Interviewer: The target is a DUF1579 domain-containing protein from a Pseudomonadota bacterium: MGLSATCWATSNLPNTFSGLAGRWSGHGIVKPGSGPAESFKCVVTYIPQGSPTRLQQNLRCSSANYKLDARTHLELRGDRVVGRWQDNIYTGLNGTVSGVVKDGGFDVVLTGQFFQARMIIAGSRCEQLVKVTPARADYIREVSASLKKC

The starting minibinder is: MSIFALMFLSAVKGISLEELLSLSEESEEELLKKLQEAMEKGKKGKPRMELKTKDGKTKTFDIEFDLDKKNN

How does it sit?

Designer: Every structure and outcome here is computed, not measured. The binder's Met1 and Ile3 form backbone hydrogen bonds at the edge of a target strand, and its first helix lies against a largely hydrophobic surface. Its third helix meets target Tyr90 and Phe114, and a late loop reaches target Arg136.

Interviewer: Would a binder with serine 2 to leucine, methionine 7 to glutamate and serine 16 to aspartate beat the start?

Designer: Probably not; it is predicted to fall far short, with no reliable pose. Binder Ser2 hydrogen-bonds to target Asp87, which leucine's side chain cannot do, and glutamate puts charge against target Phe115 and Pro134. Either could hurt.

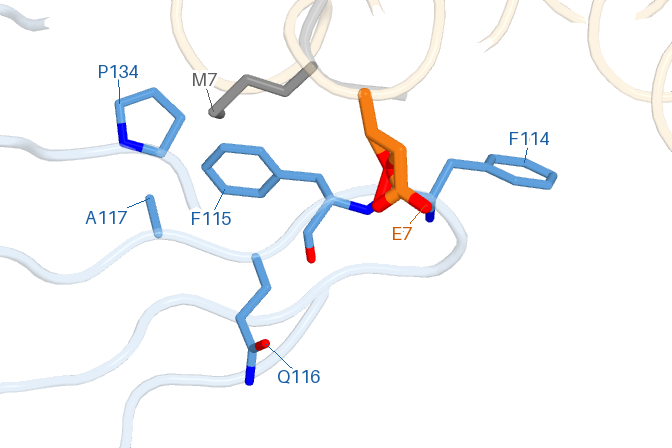
Methionine 7 to glutamate near target Phe115 and Pro134, with old side chains gray, new ones orange and target residues blue. Dashes in these pictures mark polar contacts in a single prediction; some don't hold up in repeat predictions, and the text doesn't count them.

Interviewer: True or false: phenylalanine 4 to tryptophan with leucine 32 to tyrosine would favor binding.

Designer: False; the prediction is worse. Tryptophan keeps phenylalanine's pocket around target Leu68, Trp85 and Leu110 and adds Leu93 and Val132, while binder residue 32 still meets target Tyr90. The contacts don't explain the decline.

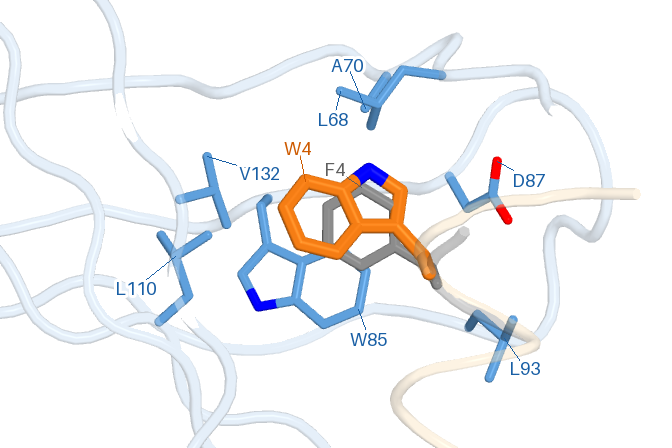
Phenylalanine 4 to tryptophan among target Leu68, Trp85 and Leu110.

Interviewer: How does aspartate 66 to tryptophan with lysine 69 to tyrosine rank?

Designer: About level, by prediction. The binder loses its salt bridge to target Arg136, while the tyrosine finds target Gln116. These may offset each other.

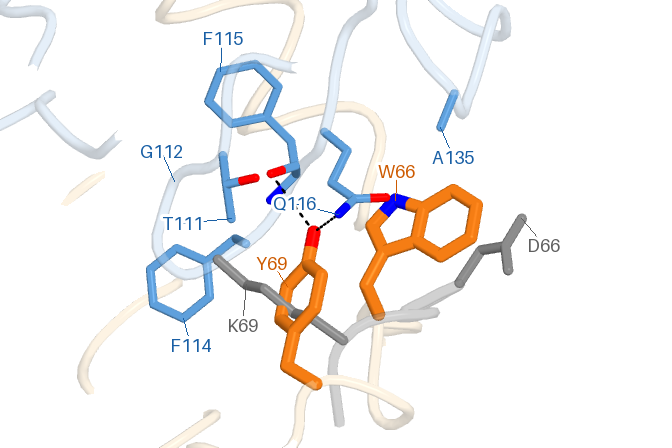
Aspartate 66 to tryptophan and lysine 69 to tyrosine near target Gln116 and Ala135, with the old binder laid onto the new pose.

Interviewer: Would leucine 6 to phenylalanine, serine 10 to arginine and leucine 67 to glycine improve binding?

Designer: Probably not; this candidate is predicted to be worse, and its placement is uncertain. Arginine may repel target Arg136, phenylalanine may crowd target Tyr66, and glycine has no side chain to offer target Phe114.

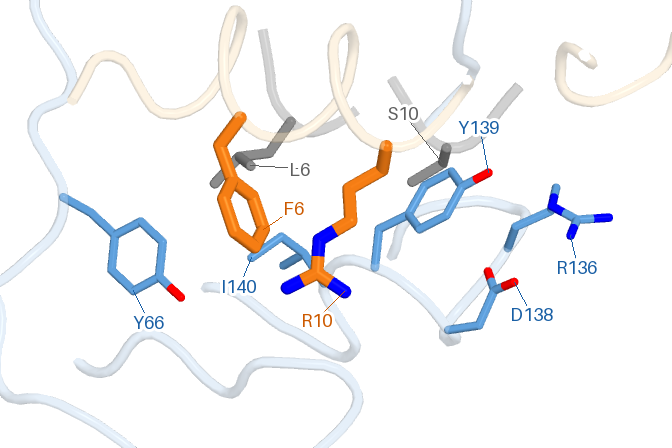
Leucine 6 to phenylalanine and serine 10 to arginine near target Tyr66 and Arg136.

Interviewer: True or false: lysine 33 to valine with methionine 39 to threonine would help.

Designer: False; predicted binding is about unchanged. Binder position 33 has no lasting target contact either way, and threonine still reaches target Phe114.

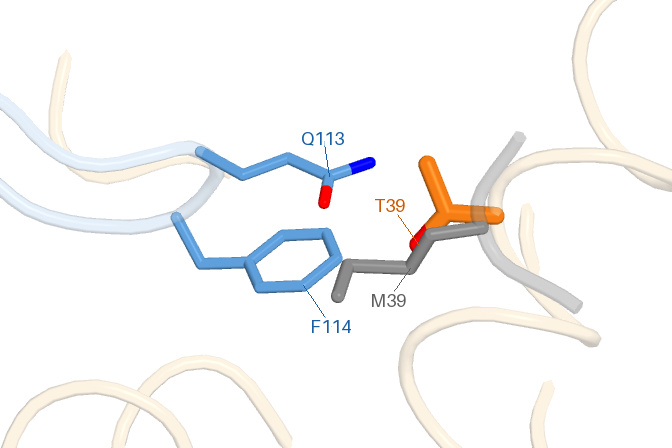
Methionine 39 to threonine beside target Gln113 and Phe114.

Interviewer: Where does a candidate with leucine 6 to isoleucine, aspartate 66 to lysine and lysine 69 to serine rank?

Designer: Its prediction is roughly level. Isoleucine preserves leucine's contacts with target Tyr66, Tyr139 and Ile140. The salt bridge to target Arg136 disappears again, suggesting it is dispensable.

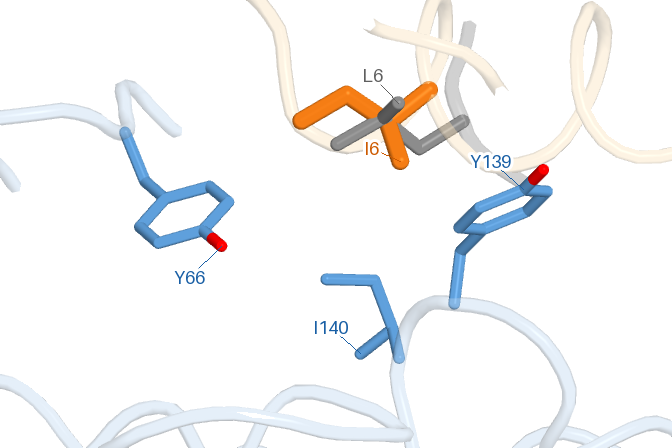
Leucine 6 to isoleucine against target Tyr66, Tyr139 and Ile140.

Interviewer: Would leucine 6 to glutamate with glutamate 29 to phenylalanine bind better?

Designer: Probably not; the prediction is far worse, with no dependable pose. Charge in leucine's hydrophobic niche is a plausible cause, though the change beside target Tyr90 could contribute.

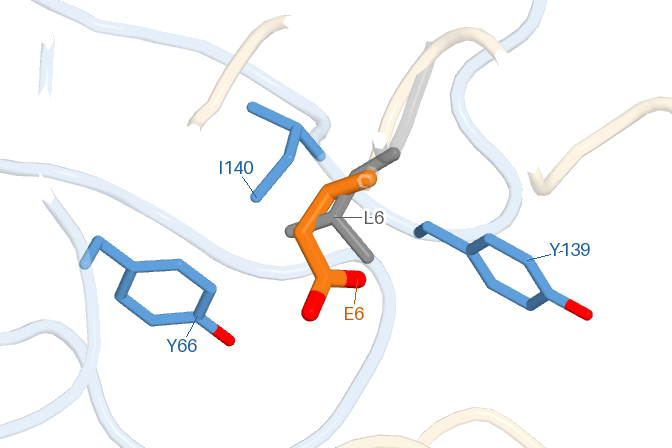
Leucine 6 to glutamate near target Tyr66, Tyr139 and Ile140.

Interviewer: True or false: phenylalanine 4 to isoleucine, leucine 6 to tryptophan and methionine 39 to glutamate would favor binding.

Designer: False; they are predicted to weaken it. Isoleucine loses target Ala70, Leu110 and Phe115, perhaps underfilling the pocket. Tryptophan retains leucine's partners, and glutamate adds a hydrogen bond to target Gln113.

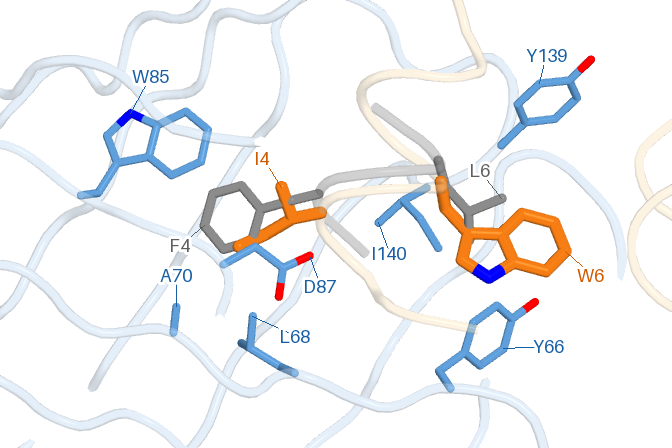
Phenylalanine 4 to isoleucine and leucine 6 to tryptophan near target Trp85 and Tyr66.

Interviewer: How does phenylalanine 8 to leucine with lysine 70 to isoleucine compare?

Designer: About even, as modelled. Leucine keeps target Phe114 and Phe115 but loses Leu93. The isoleucine gains a patch around target Val109 and Ala117, possibly compensating.

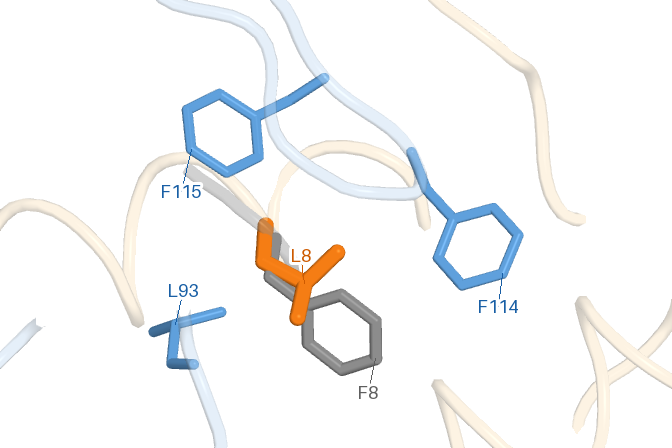
Phenylalanine 8 to leucine near target Leu93, Phe114 and Phe115.

Interviewer: Would serine 10 to isoleucine, leucine 67 to phenylalanine and aspartate 68 to lysine come out ahead?

Designer: Probably not; they are predicted to fall far behind, without a trustworthy pose. Isoleucine may suit polar target Arg136 and Asp138 poorly, and lysine brings like charge near that arginine.

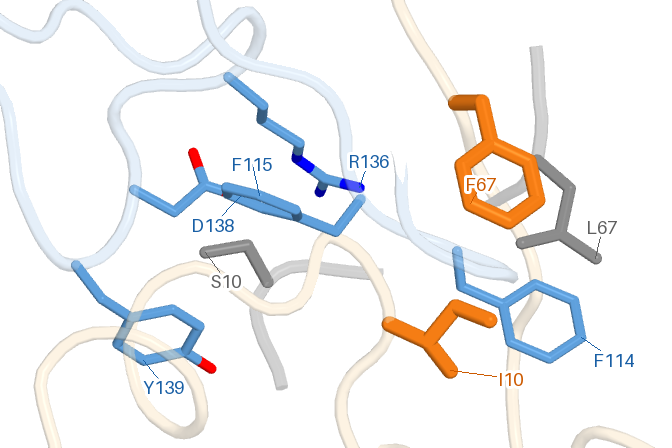
Serine 10 to isoleucine and leucine 67 to phenylalanine near target Arg136, Asp138 and Phe114.

Interviewer: True or false: leucine 6 to tyrosine with serine 10 to threonine would strengthen binding.

Designer: False; expected binding is weaker. Tyrosine retains only target Tyr66, and threonine trades target Arg136 and Asp138 for Tyr139. Binder Ile3 and Phe4 also lose contacts, so extra bulk may displace the helix.

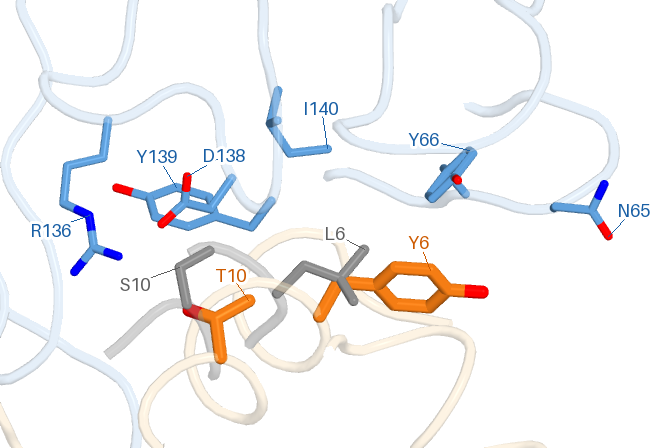
Leucine 6 to tyrosine and serine 10 to threonine near target Tyr66 and Tyr139.

Interviewer: Where do methionine 7 to isoleucine, phenylalanine 8 to methionine and leucine 17 to lysine rank?

Designer: Above the start in predicted binding, so this becomes the working design. Isoleucine trades target Ala117 for Ile140, methionine keeps target Leu93 and Phe114, and lysine hydrogen-bonds to target Tyr66. Binder Ala11 now reaches target Phe114, so the helix may sit more snugly, but no mutation can take sole credit.

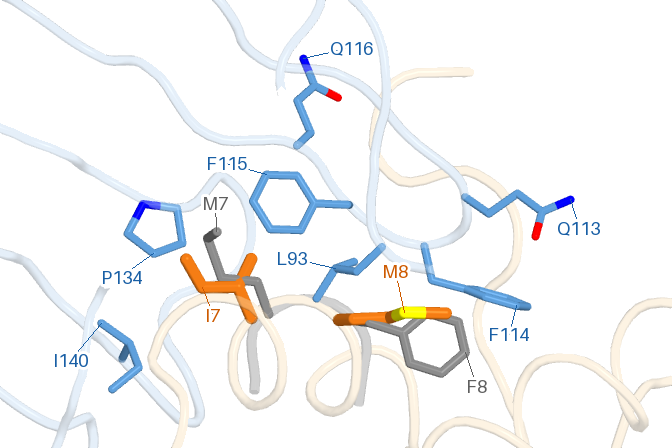
Methionine 7 to isoleucine and phenylalanine 8 to methionine near target Leu93, Phe114 and Ile140.

Interviewer: Would methionine 8 to phenylalanine, lysine 17 to leucine and lysine 69 to alanine beat that?

Designer: Probably not; predicted binding drops. Phenylalanine meets the same target residues as methionine, while hydrogen bonds from binder Lys17, Ile15 and Glu28 vanish. Others form, leaving the cause unclear.

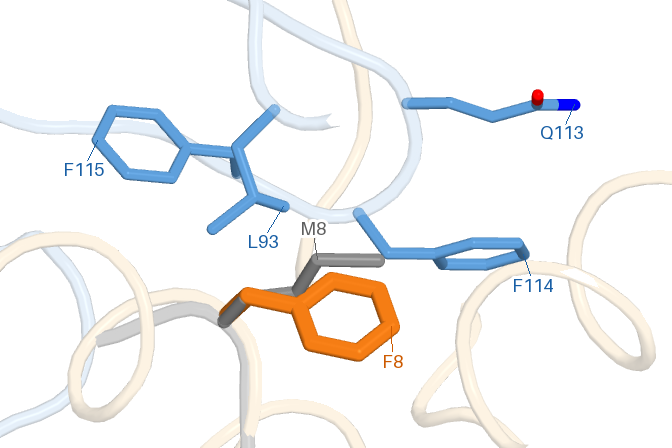
Methionine 8 to phenylalanine beside target Leu93 and Phe114.

Interviewer: True or false: glutamate 64 to tryptophan, leucine 67 to methionine and aspartate 68 to histidine would help.

Designer: False; the prediction hardly moves. Tryptophan replaces a salt bridge to target Arg136 with packing, methionine drifts from that arginine, and histidine makes no stable contact. This loop seems fairly tolerant.

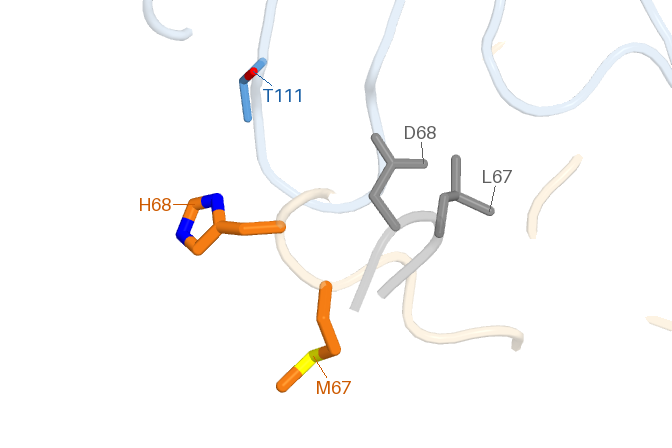
Leucine 67 to methionine and aspartate 68 to histidine near target Thr111, with the old binder laid onto the new pose.

Interviewer: How does methionine 1 to phenylalanine with glutamate 28 to phenylalanine rank?

Designer: Below the working design, by prediction. Binder residue 1 keeps its backbone bonds, but residue 28 loses its hydrogen bond to target Tyr90, which may matter when nothing replaces it.

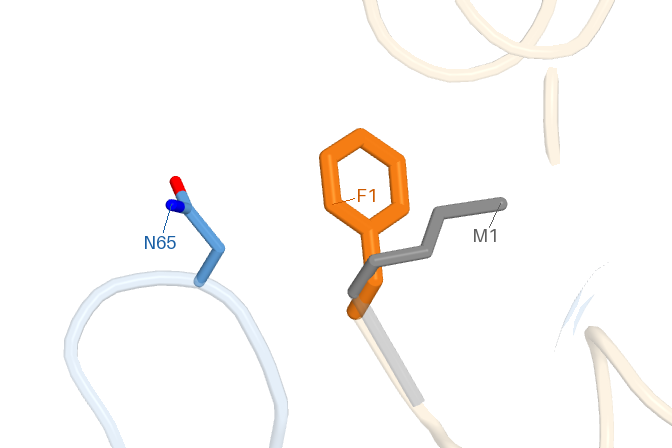
Methionine 1 to phenylalanine beside target Asn65.

Interviewer: Would lysine 17 to leucine with glutamate 29 to asparagine beat the working design?

Designer: Most likely, yes; the predicted gain is large, and both mutations carry forward. Leucine gives up the bond to target Tyr66 but stays against Tyr139. Asparagine only grazes target Tyr90, whose hydrogen bond passes from binder Glu28 to Gln36. That rearrangement may help, especially as the same leucine appeared in a weaker candidate, but neither mutation is isolated.

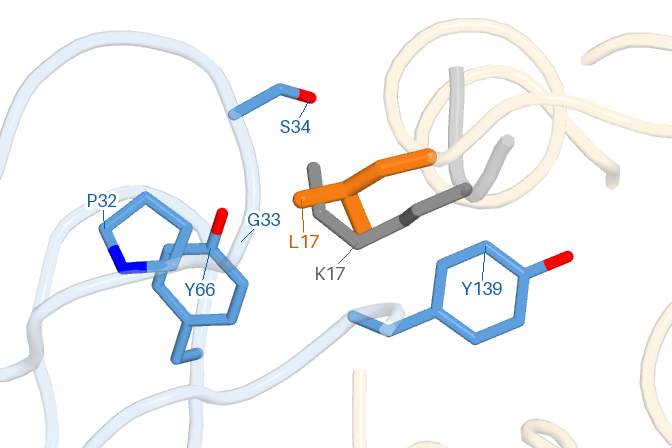
Lysine 17 to leucine near target Tyr66 and Tyr139.

Interviewer: True or false: serine 2 to isoleucine with isoleucine 3 to aspartate would favor binding.

Designer: False; the prediction is far poorer, with no settled pose. Serine's bond to target Asp87 is forfeited, and aspartate probably suffers where isoleucine nestles among target Phe40, Leu68 and Ile140.

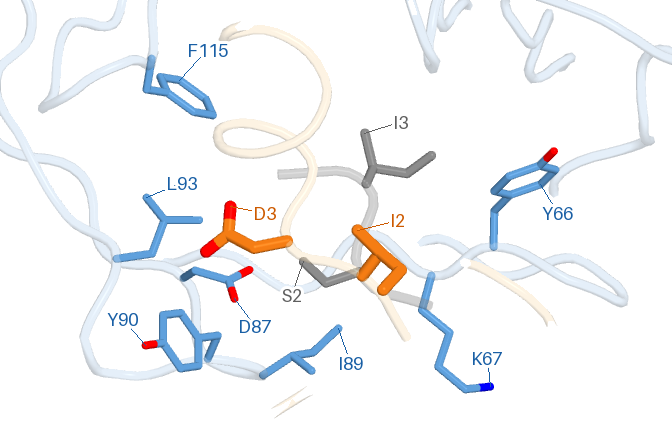
Serine 2 to isoleucine and isoleucine 3 to aspartate near target Asp87 and Tyr66, with the variant laid onto the earlier pose.

Interviewer: Where does methionine 1 to serine with isoleucine 3 to methionine rank?

Designer: Lower, as computed. The backbone bonds survive, but methionine reaches target Val30 instead of Phe40, and binder Phe4, Leu6 and Ala11 shed contacts. Branched isoleucine may seat the helix better.

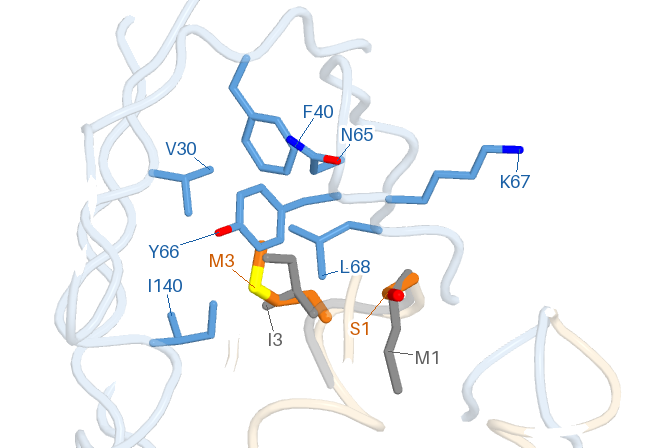
Methionine 1 to serine and isoleucine 3 to methionine near target Asn65, Val30 and Phe40.

Interviewer: Which design is best overall?

Designer: The one carrying methionine 7 to isoleucine, phenylalanine 8 to methionine and glutamate 29 to asparagine, predicted to bind far better than the start: MSIFALIMLSAVKGISLEELLSLSEESENELLKKLQEAMEKGKKGKPRMELKTKDGKTKTFDIEFDLDKKNN

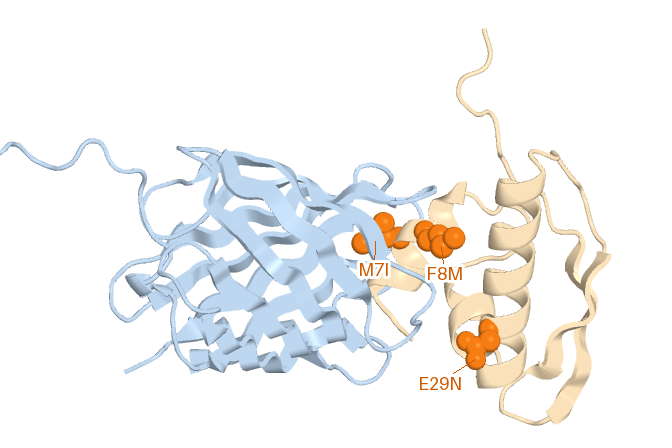
The final complex, with the target pale blue, the binder pale orange and side chains that differ from the start as orange spheres.

Interviewer: What does this target want?

Designer: The predictions favor backbone pairing with target Asn65 and Lys67, followed by a closely fitted hydrophobic helix. On the binder, that means branched Ile3, aromatic Phe4 and medium-sized nonpolar residues at 6, 7 and 8. They also favor small, polar serines at 2 and 10, with Leu17 against target Tyr139 and Gln36 bonding to target Tyr90.

Since the mutations come in groups, these preferences are inferences. Candidates fare worse with charge at binder positions 3, 6 or 7, aromatics at 6, a resized residue 4, or larger replacements for those serines. Salt bridges from the late loop appear optional.